# Design review: a minibinder against a Phnomibacter viral A-type inclusion protein

The target is a viral A-type inclusion protein from Phnomibacter, possibly a single domain of it.

Target sequence: MKTTVWALLALLSLAACKSNPKETSNTETSTAAAIPATLEDSMYKLVIAMHDEAMPKMNQLKGLQKTAQQQIDSLKATKNKANEMLMIRLEKVKLQLAAAEKGMDDWMAQFEPDPQQPTSEERGAYFKDQYEKAKVMRDNIFISLDSAAAIIR

Starting minibinder: MTYEEIAKELFEEMKPFISPENAKEMMKAMLKEIKKHLKPEEYEKNKRKIAFGYRKAYYEKFIKGGQ

Co-folded model of the target and the binder:
């Protein structure tokens, strides 16, 4: 157990040696000097903040989908027409929760933390666009949770 | 093996100690240990891939797990 982490870290050191990153763009080369935040760094941090704010809610999203389905099934078993509108609202919320969950899944599948654009300004523009997409993804998660809280007990 | 894949392997070794409450601090600890073994330029160039690899592993194991 205790040697496995050290073995992986040693392997990481060897992989870094085989990986030869000496060829870099002049616009990418950064020194250890104190620097103000670039657009690239600022937008990257905002993108990650959107993801990190939403990720803790994902198990709640999944749980509420299950709860909504359980309530739908219970209402169907009563065979009472008075429950038809409530079942419709529960189905709508379940779909909204599923769409919000798919939004995180889709966003993570396409986000590139190391975009290949040659300049810092272009990578910053990529992260700015990704921030707008991640914000929509996060907002949809919070909206779906608010909608669920209005109807699911 | 890519840095993303290395982060995922380290995540699997750390997983028994990871919880929703400590997941971000465990990622920071992983990055701190990796930084000790890389040249500063190499670490800075790859830290985003490493960190996002951890985030993907977390999502797969703690959120999507059971699929």
């Amino acid at each position: 157990m205790k040697t496995t982490v050290w073995a992986l870290l040693a392997l990481l050191s060897l992989a870094a040696c085989k990986s030869n990153p000496k060829e870099t763009s002049n616009t990418e080369t950064s020194t250890a000097a104190a620097i103000p935040a670039t657009l690239e760094d600022s937008m990257y941090k905002l993108v990650i903040a959107m993801h990190d704010e939403a990720m803790p809610k994902m198990n709640q999203l999944k749980g509420l989908q299950k709860t909504a389905q359980q309530q739908i099934d219970s209402l169907k078993a009563t065979k009472n027409k008075a429950n038809e509108m409530l079942m419709i609202r529960l189905e709508k919320v379940k779909l909204q929760l599923a769409a919000a969950e798919k939004g995180m899944d889709d966003w993570m599948a396409q986000f590139e933390p190391d975009p290949q654009q040659p300049t810092s300004e272009e990578r910053g523009a990529y992260f700015k666009d990704q921030y707008e997409k991640a914000k929509v993804m996060r907002d949809n998660i919070f909206i779906s949770l608010d909608s669920a809280a209005a109807i699911i007990r | 093996m890519t840095y993303e894949e290395i982060a995922k392997e380290l995540f699997e070794e750390m997983k028994p100690f990871i919880s929703p409450e400590n997941a971000k601090e465990m990622m920071k600890a992983m990055l701190k240990e990796i930084k000790k073994h890389l040249k500063p330029e190499e670490y800075e160039k790859n830290k985003r891939k490493i960190a996002f690899g951890y985030r993907k592993a977390y999502y797969e194991k703690f959120i999507k797990g059971g699929q």

All structures here are modelled and all effects on binding are predicted from them, not measured.

## E13P, E42L and R55Y

With E13P, E42L and R55Y, the predicted effect is strongly negative. In the starting design, binder Glu13 rests against target Thr4, while binder Arg55 lies on target His51 and forms a salt bridge with Asp52. Binder Glu42 has no stable contact. The variant cannot be placed reliably on the target. Proline may disrupt helix 1 and tyrosine cannot keep the salt bridge, but their effects are not separated. The starting design remains the running best.

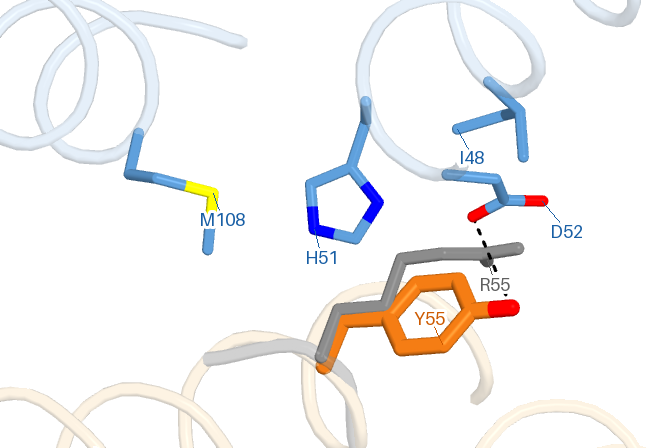
R55Y near target Ile48, His51, Asp52 and Met108, with the old side chain gray, the new one orange and target residues blue. These views use one predicted model apiece and draw its polar contacts as dashes; some don't hold up in repeat predictions, and the text doesn't count them.

## I6V and E42D

The predicted effect of I6V with E42D is neutral. Shortening binder Ile6 removes a glancing contact with target Leu12, and position 42 stays off the interface. The binder shifts, bringing its Tyr59 against target Met58. These conservative substitutions seem to give up little, and neither is kept.

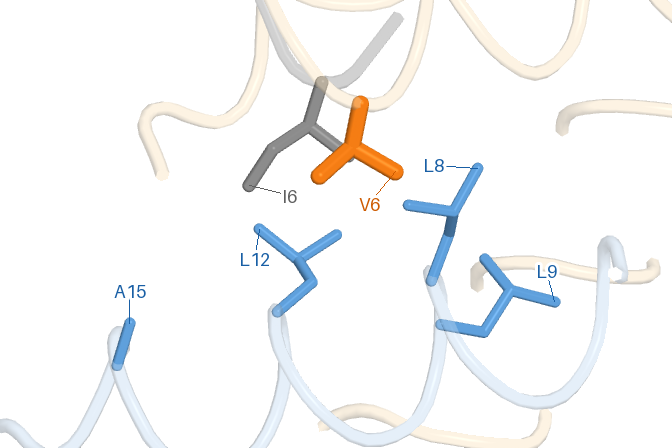
I6V beside target Leu8, Leu9, Leu12 and Ala15.

## P16D

P16D has a positive predicted effect and becomes the running best. Neither residue at this helix 1 position holds a target contact, and the shifted binder loses the salt bridge from its Lys24 to target Asp52. The contacts therefore do not explain the gain, although removing a proline may ease the local backbone.

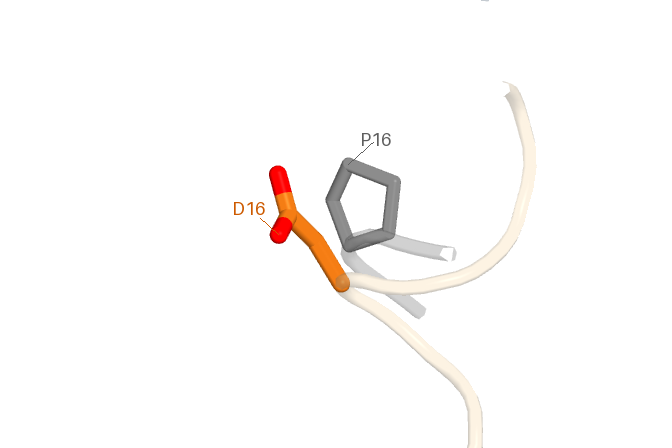
P16D, with no target residue near enough to draw.

## E9T, K39H and Y59I

Together, E9T, K39H and Y59I are neutral in the prediction. Binder Tyr59 spans target Met55, Met58, Met104, Asp105 and Met108, whereas the smaller isoleucine reaches only Met104 and Met108. Binder Thr9 now meets target Leu8, and binder His39 grazes target Ala16 and Cys17.

As the pose moves, other contacts are traded: binder Arg55 gains target Ile48, for example, while binder Phe52 loses target Trp107. The gains may offset the losses. The running best is unchanged.

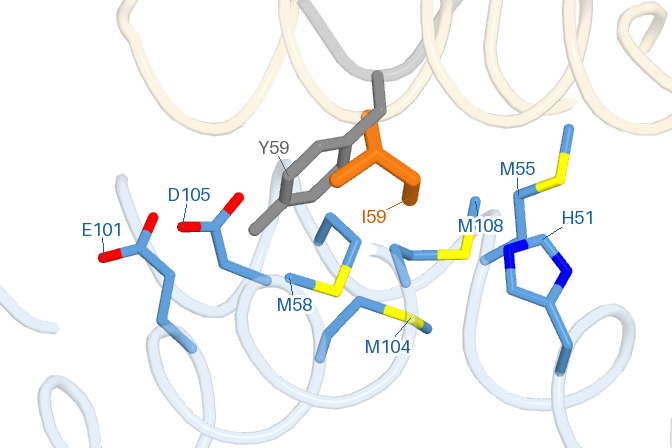
Y59I among target residues including Met55, Met58, Met104, Asp105 and Met108.

## A7V and A29F

For A7V with A29F the predicted effect is positive, and both are carried forward. Neither position, in helices 1 and 2 respectively, touches the target consistently before or after, but binder Leu10 gains a contact with target Leu9. The larger hydrophobic side chains may adjust how the binder's helices fit together, though neither can be credited alone.

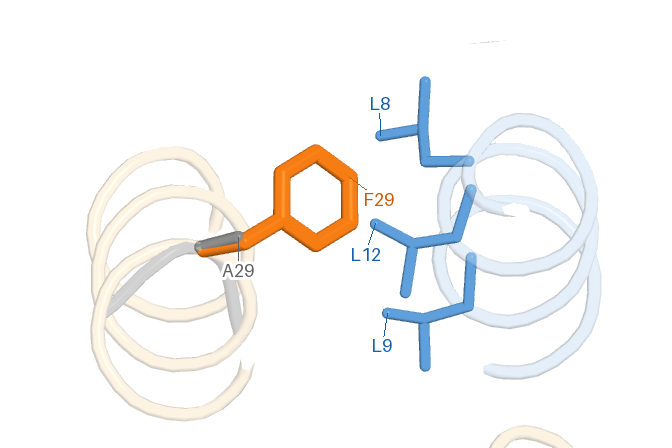
A29F near target Leu8, Leu9 and Leu12, with the old binder overlaid on the new pose.

## F17M and M27F

Pairing F17M with M27F gives a strongly negative predicted effect, and the pair is dropped. Neither position has a lasting target contact in either design. Elsewhere, binder Leu10 loses target Val5, and binder Phe62 loses its backbone hydrogen bond with target Asn59. The harm appears indirect, perhaps because a rigid ring at position 27 in helix 2 disturbs the binder's own packing.

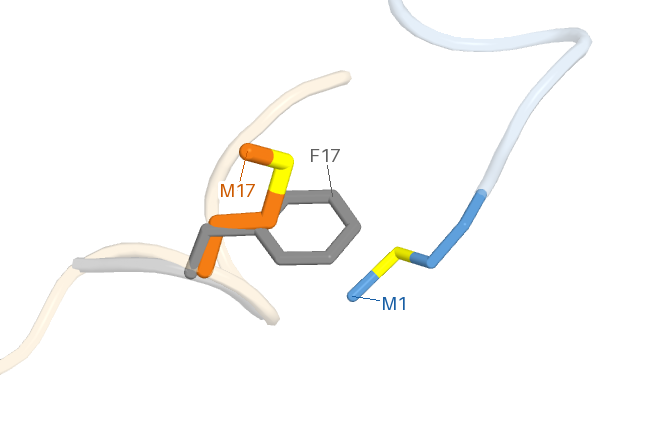
F17M near target Met1, with the old binder overlaid on the new pose.

## M1D and F62G

The variant carrying M1D and F62G has a negative predicted effect and is not kept. Binder position 1 stays off the interface. Gly62 loses the backbone hydrogen bond with target Asn59, and neighboring binder Ile63 comes away from target Met55 and Met58. Glycine favors helices poorly and may loosen the end of helix 3.

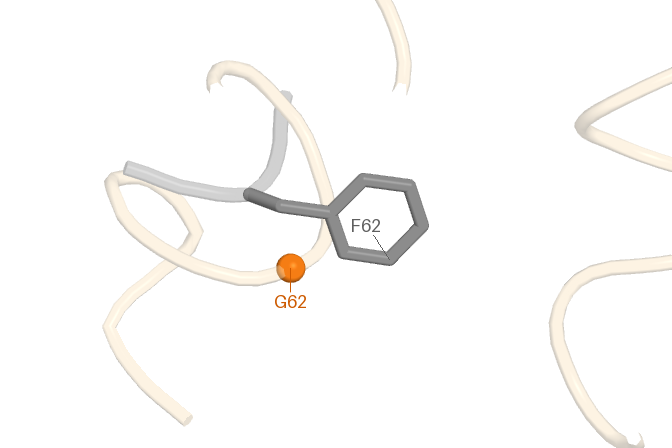
F62G, with no target residue within drawing range.

## R48I and F62Y

R48I and F62Y are strongly negative in their combined predicted effect, so the running best stands. Binder Arg48 lies against target Glu40, Tyr44 and Pro113 and forms salt bridges with Glu40 and Asp41. Isoleucine keeps only Tyr44, adding a backbone hydrogen bond to it. Binder Tyr62 merely brushes target Asn59, and binder Tyr58 loses target Met55. Removing the positive charge beside an acidic patch is a plausible main cost.

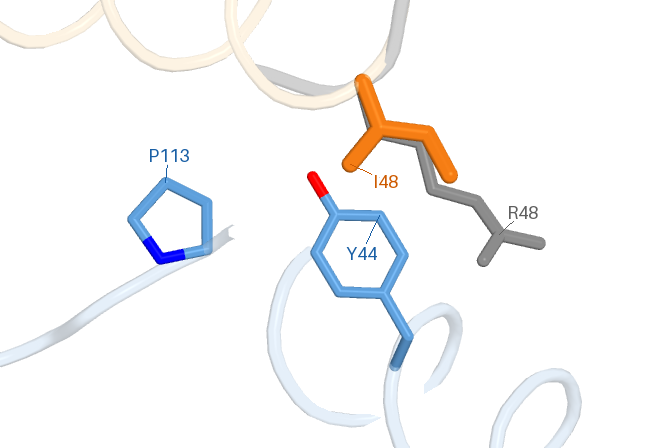
R48I beside target Tyr44 and Pro113, with the old binder overlaid on the new pose.

## F17M, I34M and Y54F

The prediction is essentially unchanged by F17M, I34M and Y54F, and the variant is not adopted. Binder Met34 gains light contact with target Leu9 and Leu12, while positions 17 and 54 remain unengaged. Binder Met1, His37 and Lys39 pick up target Leu8, Ser13 and Cys17 respectively, but the hydrogen bond with target Asn59 disappears. Because F17M is tolerated here, M27F is the likelier cause of the earlier setback.

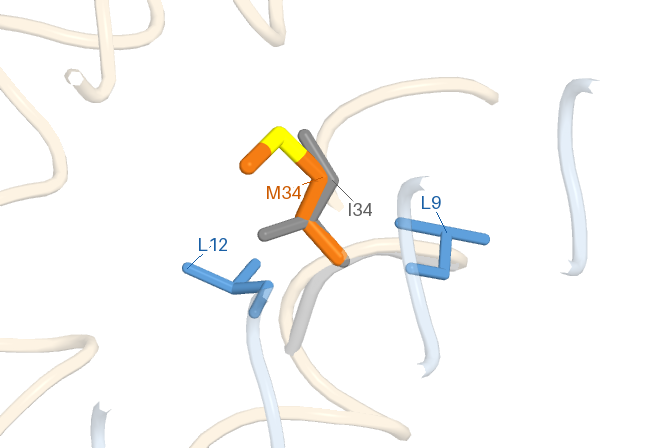
I34M beside target Leu9 and Leu12, with the old binder overlaid on the new pose.

## M14R and Y58H

A strongly negative predicted effect follows from M14R with Y58H, and neither is kept. Binder His58 loses the contact that tyrosine makes with target Met55. Position 14 has no steady target partner, but a charge replacing methionine could unsettle helix 1. The shifted binder also gives up its Lys49 salt bridge with target Asp114, its Leu10 contact with target Leu9 and its hydrogen bond with target Asn59.

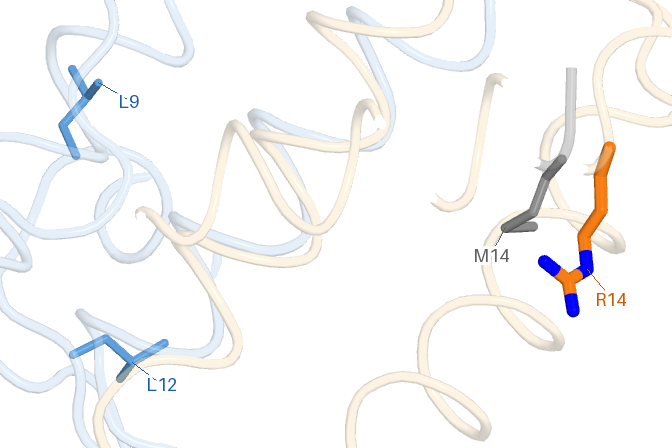
M14R near target Leu9 and Leu12.

## I63M

On its own, I63M has a negative predicted effect and is set aside. Binder Met63 keeps isoleucine's contacts with target Met55 and Met58 and adds Asn59, so lost contacts are not the explanation. A compact, branched side chain may suit this surface better than a flexible one.

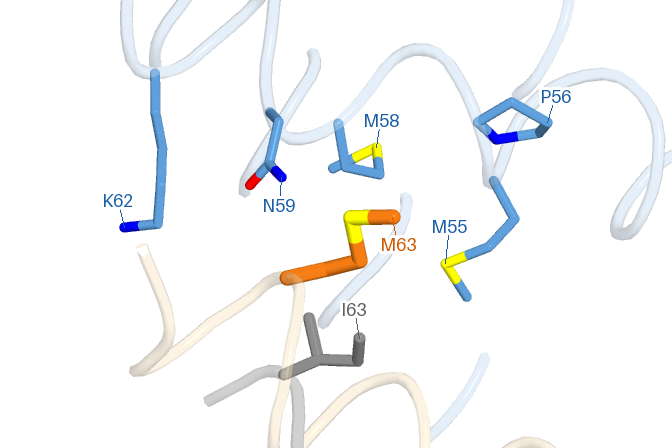
I63M beside target Met55, Pro56, Met58, Asn59 and Lys62.

## R48S and I63F

The predicted effect of R48S with I63F is strongly negative, leaving the running best in place. Binder Ser48 still touches target Tyr44 and Pro113 but cannot form salt bridges with Glu40 and Asp41. Binder Phe63 keeps target Met55 and Met58 and adds Asn59, while binder Phe62 loses its hydrogen bond there. Both uncharged replacements for Arg48 accompany large setbacks, which suggests that its charge matters, although neither is tested alone.

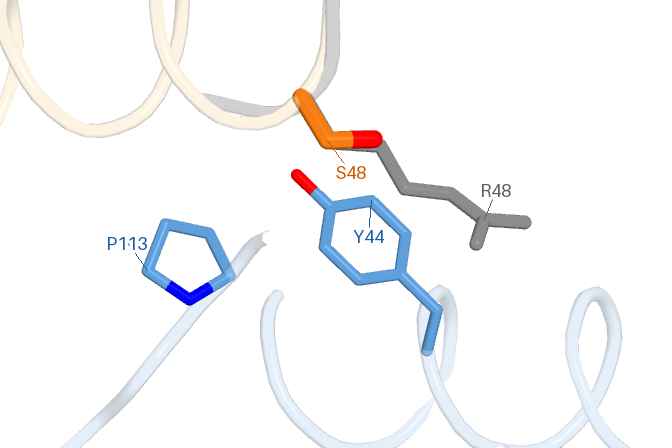
R48S beside target Tyr44 and Pro113, with the old binder overlaid on the new pose.

## N46F, K49R and I63M

Combining N46F, K49R and I63M is strongly negative in the prediction, and the variant is dropped. Binder position 46 stays unengaged, Arg49 preserves the salt bridge with target Asp114, and Met63 holds target Met55 but loses Met58. The shifted pose gains contacts with target Arg123 and Met108, yet separates binder Tyr58 from target Met55 and binder Leu10 from target Val5. I63M probably contributes, given its effect alone, but may not explain the whole decline.

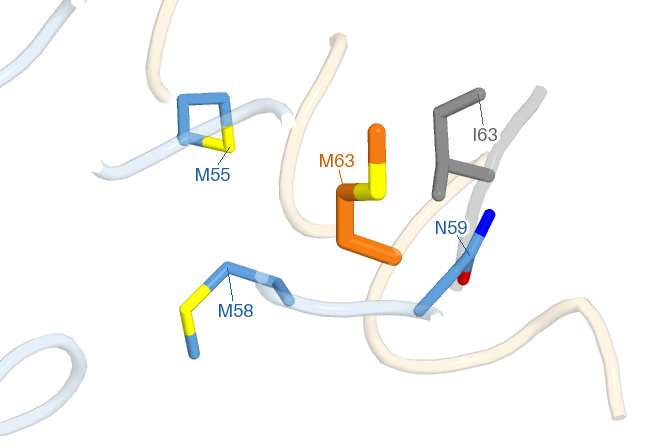
I63M near target Met55, Met58 and Asn59, with the old binder overlaid on the new pose.

## E9Q and L10D

E9Q with L10D has a strongly negative predicted effect and is not retained. Binder Leu10 sits against target Val5, Trp6 and Leu9, and aspartate holds none of them, as might be expected of a charge facing a hydrophobic surface. Binder position 9 has no stable contact either way. The pose shifts and loses the hydrogen bond with target Asn59.

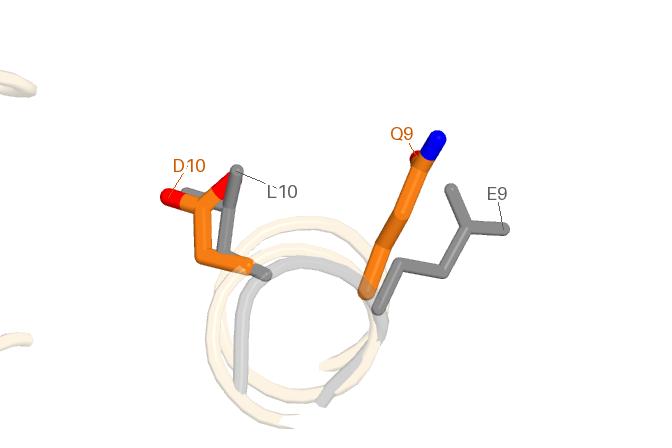
L10D and E9Q, with the old binder overlaid on the new pose and no target residue near enough to draw.

## K64A

For K64A, the predicted effect is negative, so lysine stays. Binder Lys64 only skims target Asp105 in the running best, and alanine instead skims target Lys62. Binder Glu9 also gains target Leu8. Even a loosely placed positive charge may help near Asp105, since electrostatic attraction does not require close packing.

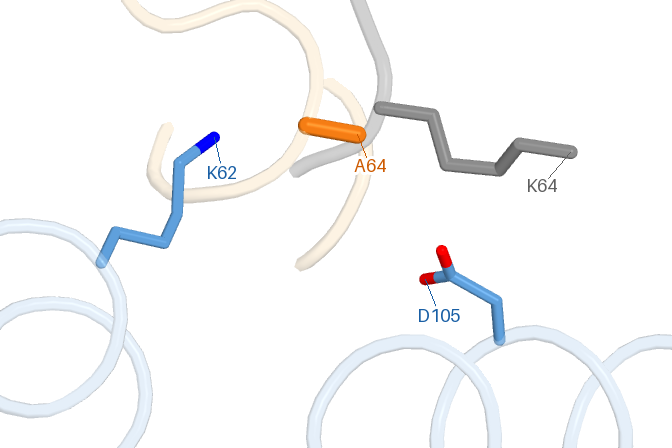
K64A near target Lys62 and Asp105.

## F17M, E44Y and K49R

The predicted effect of F17M, E44Y and K49R is positive, and all three enter the running best. Unlike the phenylalanine it replaces, binder Met17 settles against target His51, Asp52, Met55 and Pro56. Binder Arg49 keeps the salt bridge with target Asp114, and binder position 44 remains off the interface. In the shifted pose, binder Lys56 gains target Met108, while binder Leu10 leaves target Val5 and Leu9.

The new methionine contacts may explain the gain. They are absent from the earlier F17M variants, however, so they seem to depend on this combination and its pose.

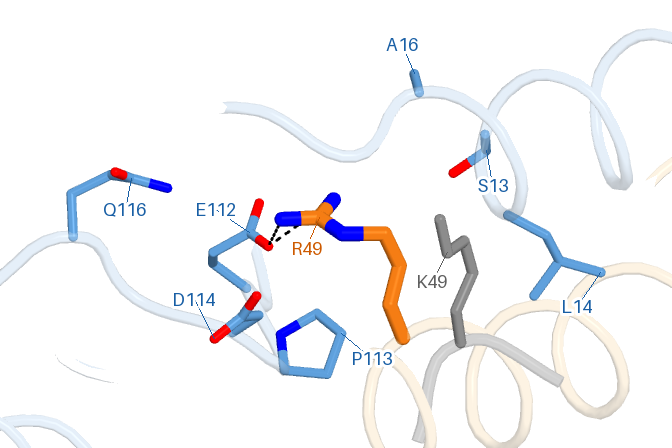
K49R near target residues including Glu112, Pro113 and Asp114, with the old binder overlaid on the new pose.

## F62A

F62A alone produces a strongly negative predicted effect and is discarded. Binder Phe62 has only a faint contact with target Asn59, which alanine lacks. Yet the binder moves: its Tyr3 and Ile6 meet the target around Leu12, while its Met17 leaves target His51, Asp52 and Met55. The ring may support the binder's shape and so help position other residues.

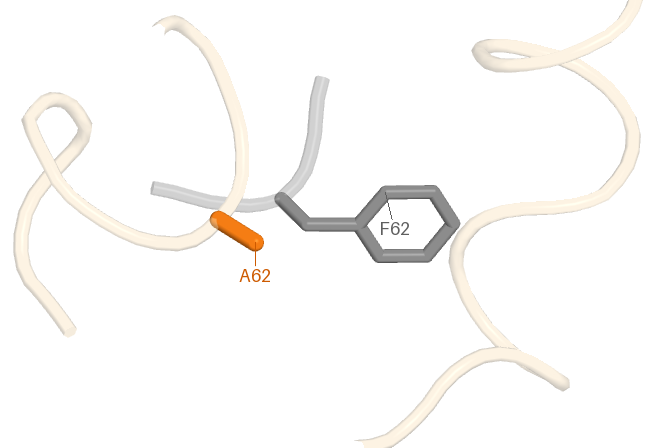
F62A, with the old binder overlaid on the new pose and no target residue within drawing range.

## K45V and Y58D

With K45V and Y58D, the predicted effect is strongly negative, and the running best holds. Binder position 45 has no steady contact before or after. Binder Asp58 loses tyrosine's contact with target Met55, and the binder adopts a different pose. As with Y58H, a smaller, more polar residue appears to be a poor partner for that methionine.

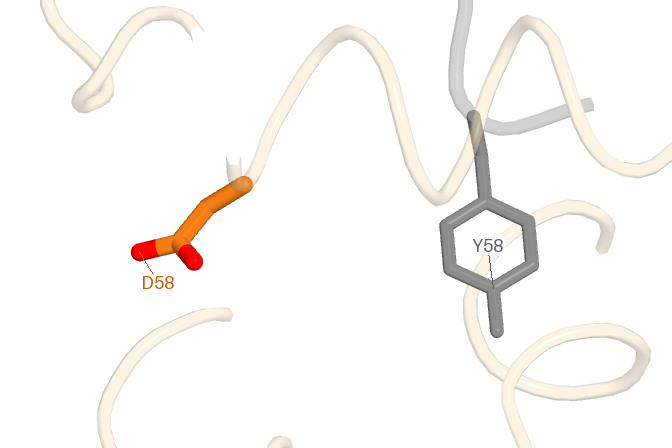
Y58D, with the old binder overlaid on the new pose and no target residue close enough to show.

## E33S, E60Q and G65L

E33S, E60Q and G65L together have a strongly negative predicted effect and are not kept. Binder Ser33 gains target Leu9, while positions 60 and 65 stay unengaged. The pose shifts, bringing binder Leu10 onto target Leu8 and Leu9 and binder Ile63 onto target Met55, but pulling binder Met17 off target His51, Asp52 and Met55. As with F62A, contacts near the target's N-terminus seem a poor exchange for that patch.

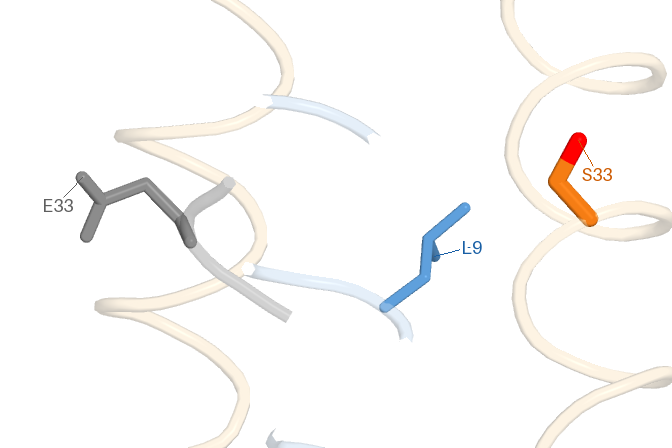
E33S beside target Leu9, with the old binder overlaid on the new pose.

## The design with A7V, P16D, F17M, A29F, E44Y and K49R

The best design overall is: MTYEEIVKELFEEMKDMISPENAKEMMKFMLKEIKKHLKPEEYYKNKRRIAFGYRKAYYEKFIKGGQ

Relative to the starting design, the predicted effect of these six substitutions is strongly positive, and the interface is modelled with confidence.

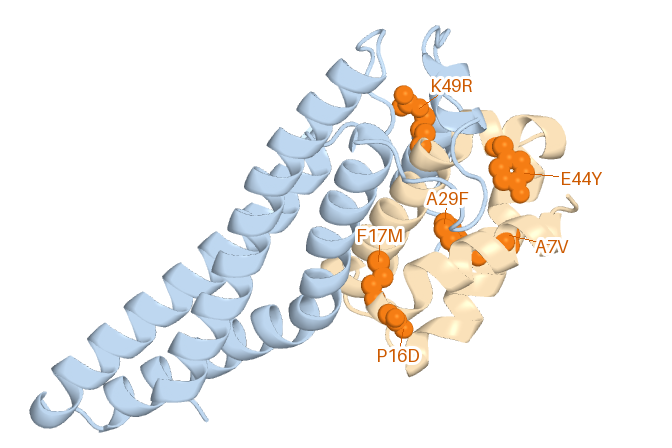
The whole final complex, with the target pale blue, the binder pale orange and side chains that differ from the start as orange spheres.

## What the predictions favor against this target

Binder helix 3 carries most of the modelled interface, with aromatic side chains covering a methionine-rich surface. Its Phe52 lies against target Ile48, Trp107, Met108, Phe111 and Pro113, and its Tyr58 covers target Met55. Its Tyr59 spans target Met55, Met58, Met104 and Met108 and hydrogen-bonds to Asp105, although isoleucine is tolerated there in one combination. From helix 1, the flexible, hydrophobic Met17 adds contact with target His51, Asp52, Met55 and Pro56.

Around this center, the predictions favor positive charges facing the target's acidic residues. Binder Arg48 pairs with target Glu40 and Asp41, Arg49 with target Asp114, Arg55 with target Asp52, and Lys64 with target Asp105. They also favor keeping binder Phe62 and Ile63, despite their limited direct contact in the final model.

The predictions argue against removing the charge at binder position 64, shrinking Phe62 or putting methionine at 63. On the less certain evidence of combined substitutions, they also disfavor uncharged residues at 48, smaller polar residues at 58, charges at 10 or 14, and phenylalanine at 27. Extra contact with the target's N-terminal leucines does not appear worth displacing binder Met17, so even substitutions away from the interface should be judged by what they do to the whole pose.